Designing a nanobody against maleylacetoacetate isomerase

The surface this nanobody covers is a patch of helices and loops near the C-terminus of maleylacetoacetate isomerase, a zeta-class glutathione S-transferase from Pseudomonadota, together with a short loop from earlier in the chain.

Target sequence: MATLHTYFRSSAAYRVRIFLALKGLEYQKAFVNLRQGQQTAEDYQQINAQGLIPTWEDDSGSYSQSLAIMLFIEDKYPTPALLPSDPAKKAQVLSVVQHIACDIHPLNNLRVLNYLKNKLHLGAAAVDDWYAHWIQLGFDALETILSQTAGRYCFGDTPTFADCFLIPQMYNAIRFNVDLSAYPTLRRIYEYANTQPAFIAAMPENQEDAV

Starting nanobody: DVQLVESGGGLVQAGGSLRLSCAASGFTISEAVMYWGRQAPGKGREWVSGIGVDDDSVAYASSVKGRFTISRDNAKNTLYLQMNNLKPEDTALYYCVKHTPPRLGGGPPRRPPDYWGQGTQVTVSS

This is the structural model for those sequences.
């Protein structure tokens, strides 16, 4: 039985939970409490040298990084497909994915926010401004792109990898009270996805480790 | 006033079956996103199964997939959970939830609250 190492409020783990729910795959959850620093424990770092979550373990090995995990599982269990087979459409989906994974999420990760607060001594208002700035800069571009491709989801009316990445980023933006009024397309996708049972099952509030 | 009343719990031997019911009032069940959750003593809440407004939109937790079936009867305004091949680890308080999807209109809030039933106890003896 495969195992996902997860924490309910980890944006990266949330991506993989959505993906697994949409695939309909069985797996076990191993909870790693990020507020207690369990990701830095030696036993966890033996399976993920980065000390980050998620980690996927199955009979073939251990894999880190949410996109790599999802690509591995997509290849292993290709149906239902969440990544288009057409190269141009695949590139468009992965471009949205990488925009979130590389250019938005890392700038607002907990370890960056802690550095701003504790090492650089920024006050709460400055940290909030930092958070909102990078979200909104990224979402400006995503709104333009997705206004041209979206149906019910990021690319038409079926979910893709892009939805697995967008929904957790929107969740974080909402949690941090970022003004999303300029992003009607992103908001519509988020609202629709969260009416669907697979997305609801993956919600942070519905995880066994939620508090 | 939204109300959710669960019934059909009880004591059953491993391998047995139960059918849980959730009678809804104050809203039309066919227009709502609904799910079942459960909580074993001393454990966190576990999402079990959900159904969207489209009857084809169902999902199951991996621990119950293939054994449990969610359905609803719109005429009776009632949600069901058919539980087959019950195991001791299925022992829990089972509750139904009216999920309130987020609406991101112009305010800083947050989604409206979900509505919860009181729950019905299921106990599976080995």
């Amino acid at each position: 039985m495969a195992t996902l190492h997860t924490y309910f409020r980890s944006s990266a783990a949330y991506r993989v939970r959505i993906f697994l729910a949409l695939k309909g795959l069985e797996y076990q959850k191993a909870f790693v409490n990020l507020r207690q620093g369990q990701q830095t424990a030696e036993d966890y770092q033996q399976i993920n040298a980065q000390g980050l979550i998620p980690t996927w373990e199955d009979d073939s090995g251990s894999y880190s990084q949410s996109l790599a995990i999802m690509l591995f599982i997509e290849d292993k269990y290709p149906t239902p497909a969440l990544l288009p087979s057409d190269p141009a459409k695949k590139a468009q989906v992965l471009s949205v994915v990488q925009h979130i994974a590389c250019d938005i999420h890392p700038l607002n990760n907990l370890r960056v926010l802690n550095y701003l607060k504790n090492k650089l001594h920024l006050g709460a208002a400055a940290v909030d401004d930092w958070y909102a700035h990078w979200i909104q800069l990224g979402f400006d571009a995503l709104e333009t792109i997705l206004s041209q491709t979206a149906g019910r989801y990021c690319f038409g009316d079926t979910p893709t990898f892009a939805d697995c990445f967008l929904i957790p980023q929107m969740y974080n933006a909402i949690r941090f009270n970022v003004d999303l009024s300029a992003y009607p397309t992103l908001r519509r996708i988020y609202e629709y996805a969260n009416t669907q049972p697979a997305f609801i099952a993956a919600m942070p509030e519905n995880q066994e480790d939620a508090v | 006033d939204v109300q959710l009343v669960e019934s059909g719990g009880g004591l059953v031997q491993a391998g047995g079956s139960l059918r849980l019911s959730c009678a809804a009032s104050g809203f039309t069940i066919s227009e709502a996103v609904m799910y079942w959750g459960r909580q074993a003593p001393g454990k966190g809440r576990e999402w079990v199964s959900g159904i969207g407004v489209d009857d084809d939109s169902v999902a199951y937790a991996s621990s119950v997939k293939g054994r449990f079936t969610i359905s609803r009867d719109n005429a009776k305004n009632t949600l069901y959970l058919q539980m087959n091949n019950l195991k001791p680890e299925d022992t829990a308080l089972y509750y139904c939830v009216k999920h309130t999807p987020p609406r991101l209109g112009g305010g800083p809030p947050r989604r409206p609250p979900d509505y919860w039933g009181q729950g019905t106890q299921v106990t599976v003896s080995s």

All structures here are computed, and every verdict on binding is a prediction from a modeled interface, not a measurement. Numbering runs sequentially along each chain and follows no antibody scheme.

In the starting design, which is the first running best, the binder's CDR3 loop sets L104 against target I174, R187, Y190 and E191, and H99 against target N194, I200 and M203. CDR1, CDR2 and the framework add further contacts.

1. Is the variant with R103Y and R111S predicted to bind less or more avidly than the running best? Far less avidly. Binder R103 only grazes target E191, while binder R111 rests on target M203. With both replaced, the nanobody cannot be placed reliably. Losing two positive charges near an acidic surface may contribute.

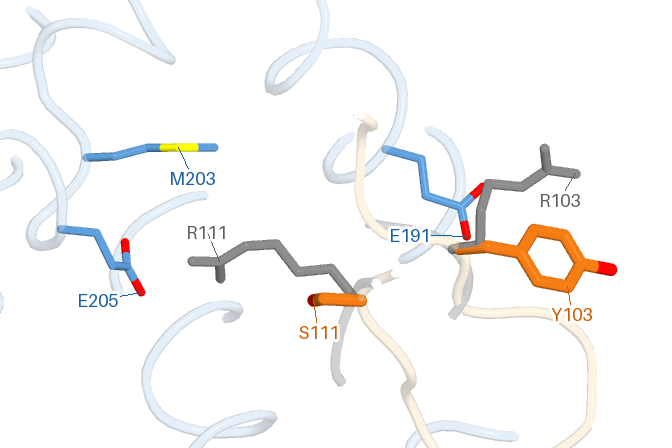
R103Y and R111S are shown with target E191, M203 and E205, with old side chains gray, new ones orange and target residues blue. Throughout, dashed lines are the polar contacts of just the one model drawn; the text follows the consensus of the predictions, so the two can differ.

2. What's the likely effect of V58Y, P101N and L104N? Likely a large loss in binding. Binder V58 brushes target P197, binder P101 lies against target T195, and binder L104 makes extensive contacts. No dependable complex emerges, perhaps because polar asparagine cannot replace leucine's nonpolar packing.

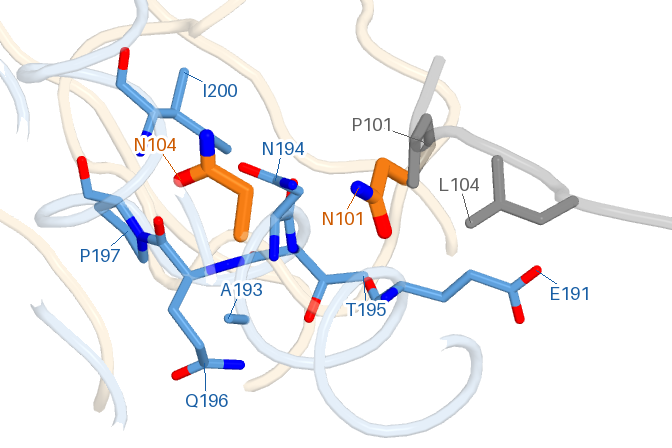
L104N and P101N are overlaid on the earlier pose, near target E191, N194 and T195.

3. In predicted binding, is the variant with G50R and R103G an improvement or a regression? A severe regression. The original residues make only faint contact, with target P197 and E191 respectively, and the variant has no clear docking position. An arginine may simply not fit where glycine sits.

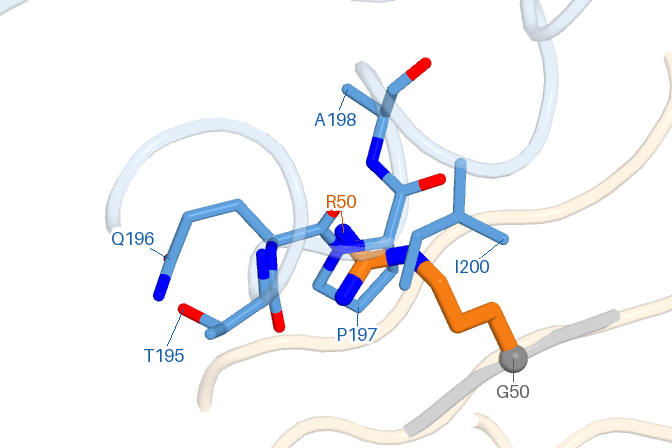
G50R is laid onto the earlier pose beside target Q196, P197 and A198.

4. Would the variant with P102W and R103Q outcompete the running best? No, it is predicted to lose badly. Binder P102 sits against target Y190 and N194, while its neighbor R103 contributes little contact. The new placement is uncertain. Trading a small, rigid proline for bulky tryptophan could distort CDR3.

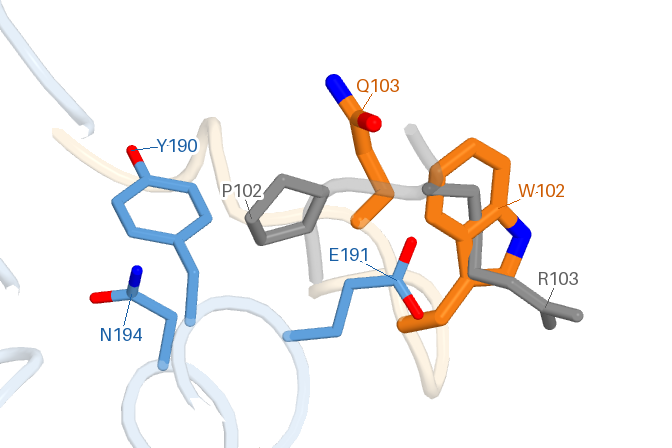
P102W and R103Q are superimposed on the earlier pose with target Y190, E191 and N194.

5. What binding outcome is expected from G50A, G52R and G105K? Likely much impaired. The three binder glycines skim target P197, T195 and R187, and without them the model settles on no convincing arrangement. These positions may need glycine's small size or backbone freedom.

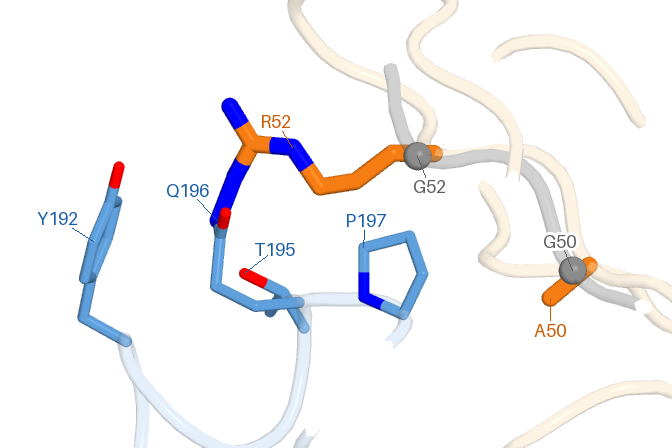
G52R and G50A appear with target T195, Q196 and P197.

6. Should the variant with I51N and H99T bind less or more avidly? Much less avidly, by prediction. Binder I51 hardly reaches target P197, but binder H99 hydrogen-bonds to the backbone of target N194 and leans on I200 and M203. No trustworthy pose remains, possibly because threonine is too short to span that site.

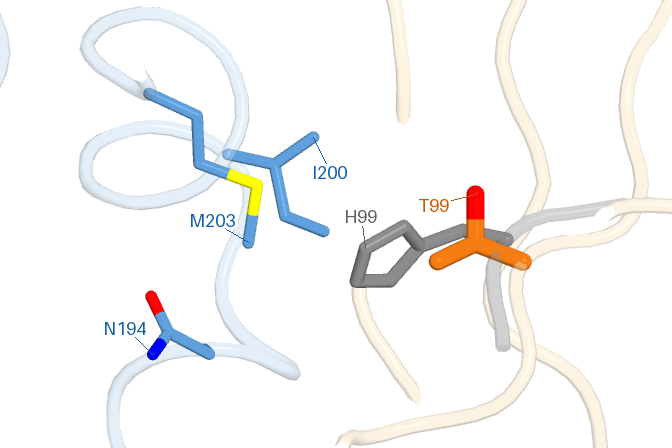
H99T is shown among target N194, I200 and M203.

7. What effect are T100V and G107Y likely to have? A large predicted gain in binding, and both are carried forward. Neither original residue holds a steady target contact, nor does V100. Y107, however, hydrogen-bonds to the backbone of target N177 and lies against V178 and D179, while binder P108 and P109 gain contacts with target N177, V178 and L180. This wider footprint seems to outweigh the contacts that binder P101, P102 and L104 lose, though V100 may also help.

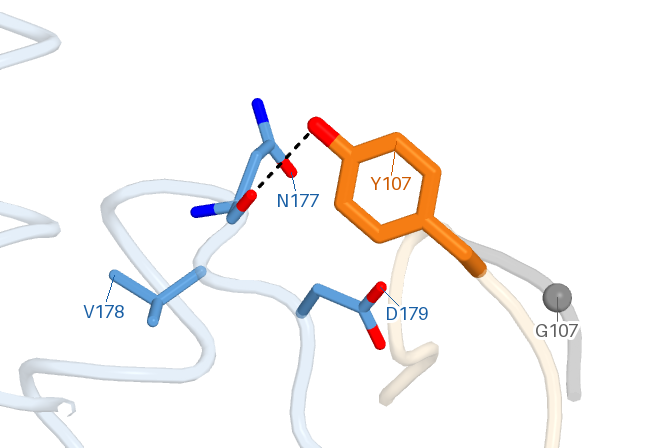
G107Y is shown beside target N177, V178 and D179.

8. Is the variant with H99N and P108N an improvement or a regression? A steep regression in modeled binding. It replaces the histidine spanning target N194, I200 and M203 and the proline touching target N177, and no reliable pose is found. As with threonine, a small polar residue at binder position 99 may offer too little surface.

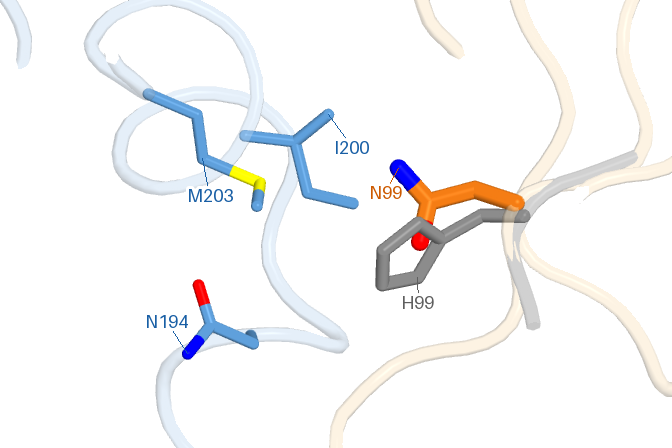
H99N is overlaid on the earlier pose with target N194, I200 and M203.

9. Would the variant with H99Y and P102I outcompete the running best? Yes, it is predicted to, and it becomes the running best. Y99 keeps the hydrogen bond to the target N194 backbone and the contacts with I200 and M203, and its larger ring now also presses on N194. I102 meets target Y190 as proline does. Binder P101 regains target T195 and the L104 backbone bonds to target R187 and E191, while binder P108 and P109 give up some contacts.

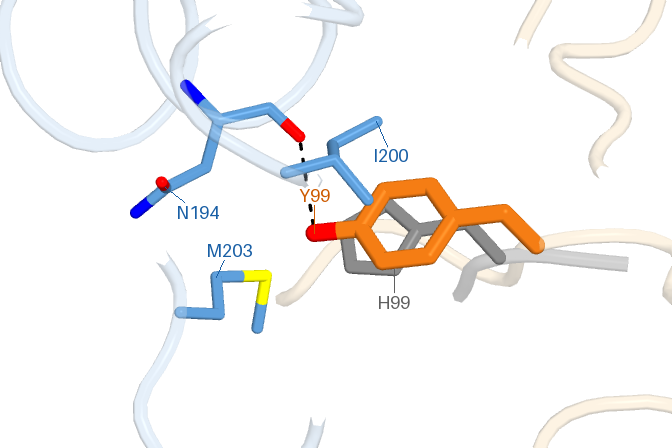
H99Y appears with target N194, I200 and M203.

10. How is binding expected to fare with S57Y and Y99H? It is likely to be greatly impaired. Binder position 57 loses its hydrogen bond to target Q196, although the tyrosine lies across Q196, P197 and A198. The restored histidine keeps its backbone hydrogen bond but lacks tyrosine's packing against target N194 and M203. Either substitution could be responsible.

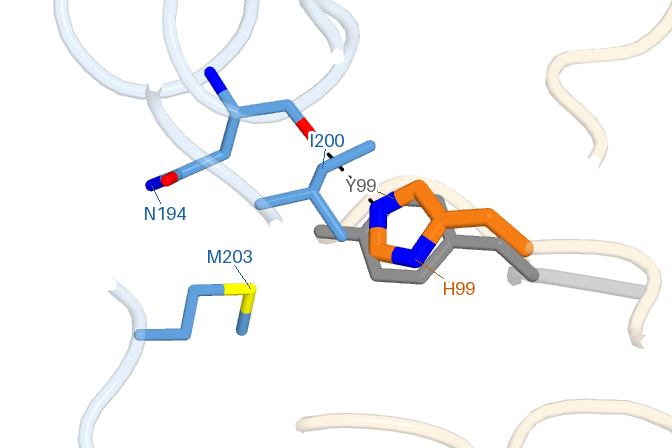
Y99H is shown next to target N194, I200 and M203.

11. Does the variant with S57F and L104H bind less or more avidly in the model? Far less avidly, with no credible placement. Phenylalanine lacks the hydroxyl that binder S57 can offer target Q196, and the more polar histidine may suit leucine's niche beside target I174 and Y190 poorly.

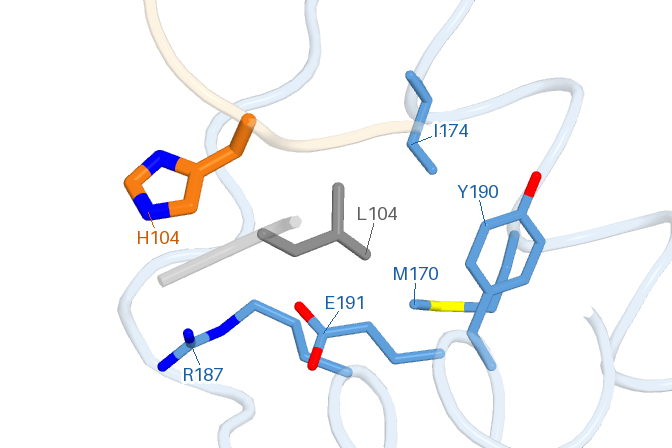
L104H is laid onto the earlier pose among target I174, R187, Y190 and E191.

12. What's the likely effect of Y35T, G50F and L104G? Likely a heavy loss in binding. Binder Y35 and G50 touch the target only lightly here, whereas L104G removes a well-packed side chain altogether. That gap, or crowding by phenylalanine, could explain why the model finds no settled complex.

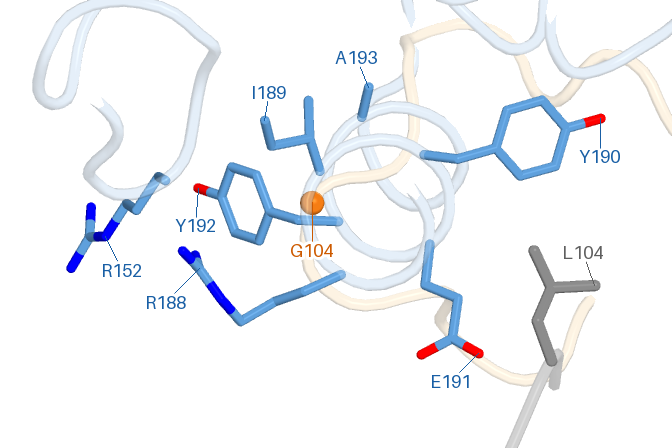
L104G is superimposed on the earlier pose near target Y190 and E191.

13. Is the variant with V33I, V58F and R111K an improvement or a regression? A predicted improvement, and all three are kept. I33 rests on target T195 as valine does, F58 still only grazes target P197, and K111 drops a faint contact with target M203. Binder A59 and S62 gain packing against target A198 and Y27 respectively, while binder Y99 loses its hydrogen bond. These small shifts do not clearly explain the gain.

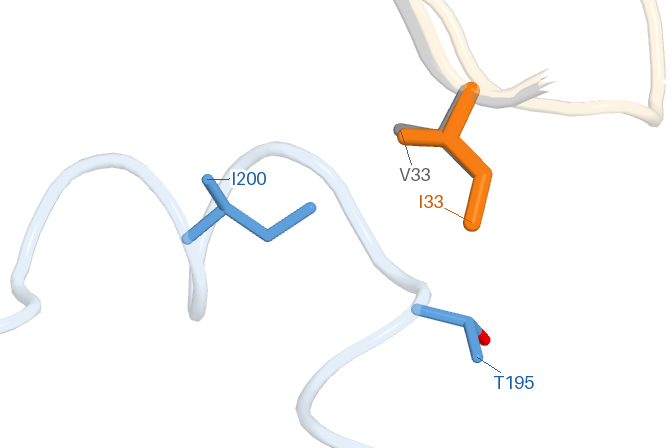
V33I is shown with target T195 and I200.

14. Would the variant with Y35L and S57W outcompete the running best? No, it would be expected to lose. L35 keeps contact with target I200. W57 exchanges the hydrogen bond to target Q196 for one to the T195 backbone and leans on P197 and I200. Binder Y99 and Y107 gain contacts, but binder A59 and S62 let go of target A198 and Y27, suggesting that the nanobody shifts.

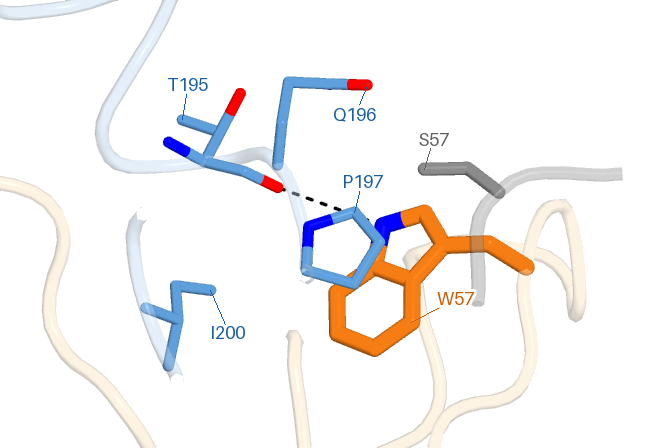
S57W appears beside target T195, Q196, P197 and I200.

15. What binding outcome is expected from I51V and G105Q? Likely comparable to the running best, which stays unchanged. V51 brushes target P197 just as isoleucine does. Q105 adds packing and hydrogen bonds with target E191, and binder Y35 gains a bond to target N206. Such polar contacts may do little more than replace bonds to water.

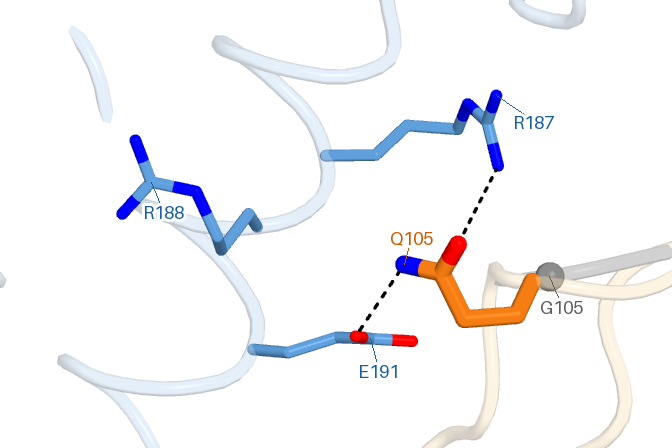
G105Q is shown with target R187, R188 and E191.

16. Is the variant with I33G and Y35K predicted to bind less or more avidly? Much less avidly. Binder I33 and Y35 cover target T195 and I200 respectively, and the variant cannot be docked with any certainty. Removing one side chain and putting a charge beside nonpolar I200 are both plausible causes.

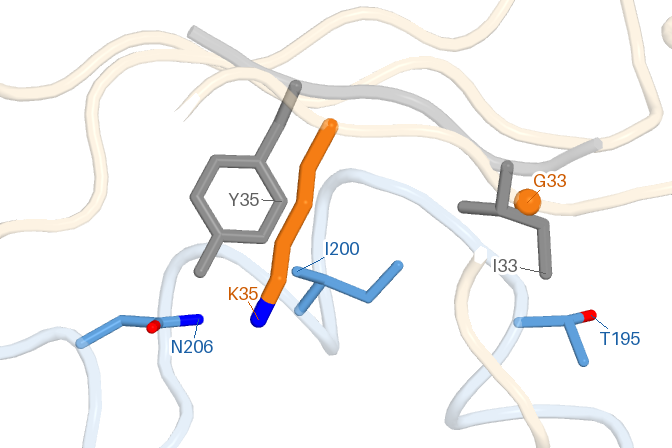
Y35K and I33G appear with target T195, I200 and N206.

17. What's the likely effect of S57F and L104F? Likely a large loss in binding. F57 lies on target Q196 and P197 without serine's hydrogen bond. F104 touches the same four target residues as leucine but loses the backbone bond to R187. Binder A59, S62 and K65 also lose packing, which gains at Y35, Y99 and I102 apparently fail to offset.

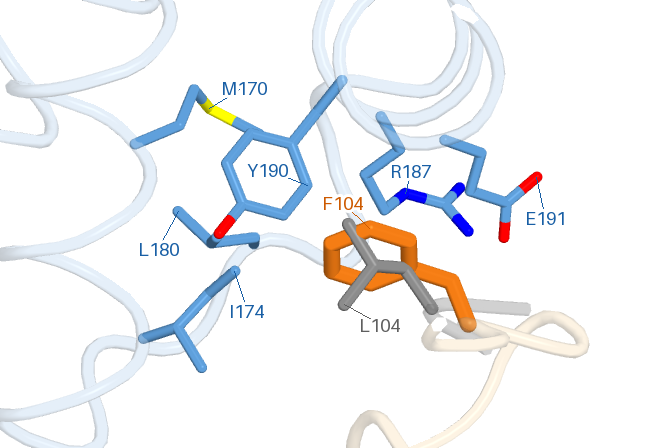
L104F is shown among target I174, R187, Y190 and E191.

The best design overall is variant 13, which carries V33I, V58F, H99Y, T100V, P102I, G107Y and R111K. Its interface is modeled with confidence, and it is predicted to bind far better than the starting nanobody.

Final sequence: DVQLVESGGGLVQAGGSLRLSCAASGFTISEAIMYWGRQAPGKGREWVSGIGVDDDSFAYASSVKGRFTISRDNAKNTLYLQMNNLKPEDTALYYCVKYVPIRLGGYPPRKPPDYWGQGTQVTVSS

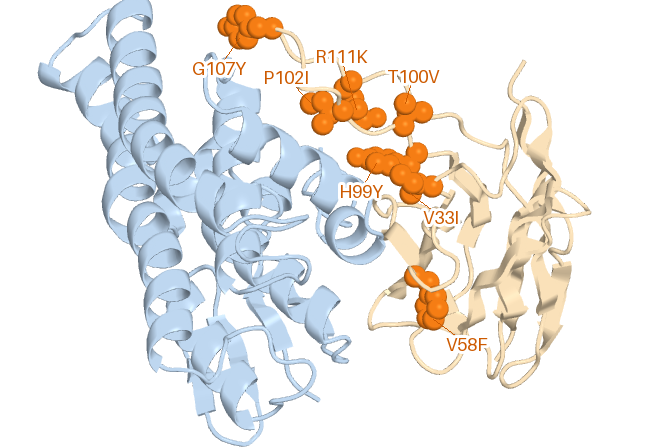
The whole final complex has the target in pale blue, the binder in pale orange and the side chains that differ from the start as orange spheres.

What does this target want from a binder? Substitutions always come in groups here, so each preference is an inference. The predictions favor a CDR3 with nonpolar and aromatic contacts: leucine at 104 against target I174, R187, Y190 and E191, tyrosine at 99 over target I200 and M203, and tyrosine at 107 reaching target D179. Isoleucine or proline at 102 suits target Y190.

Outside CDR3, they favor a branched nonpolar residue at binder position 33 on target T195, tyrosine at 35 on target I200, and serine at 57 bonding to target Q196. Framework W47, S62 and K65 also carry contacts, though no variant tests them.

The predictions argue against aromatic residues at binder position 57, small polar residues at 99, and replacing Y35, G50, R103 or L104, since every variant containing such a change fares worse.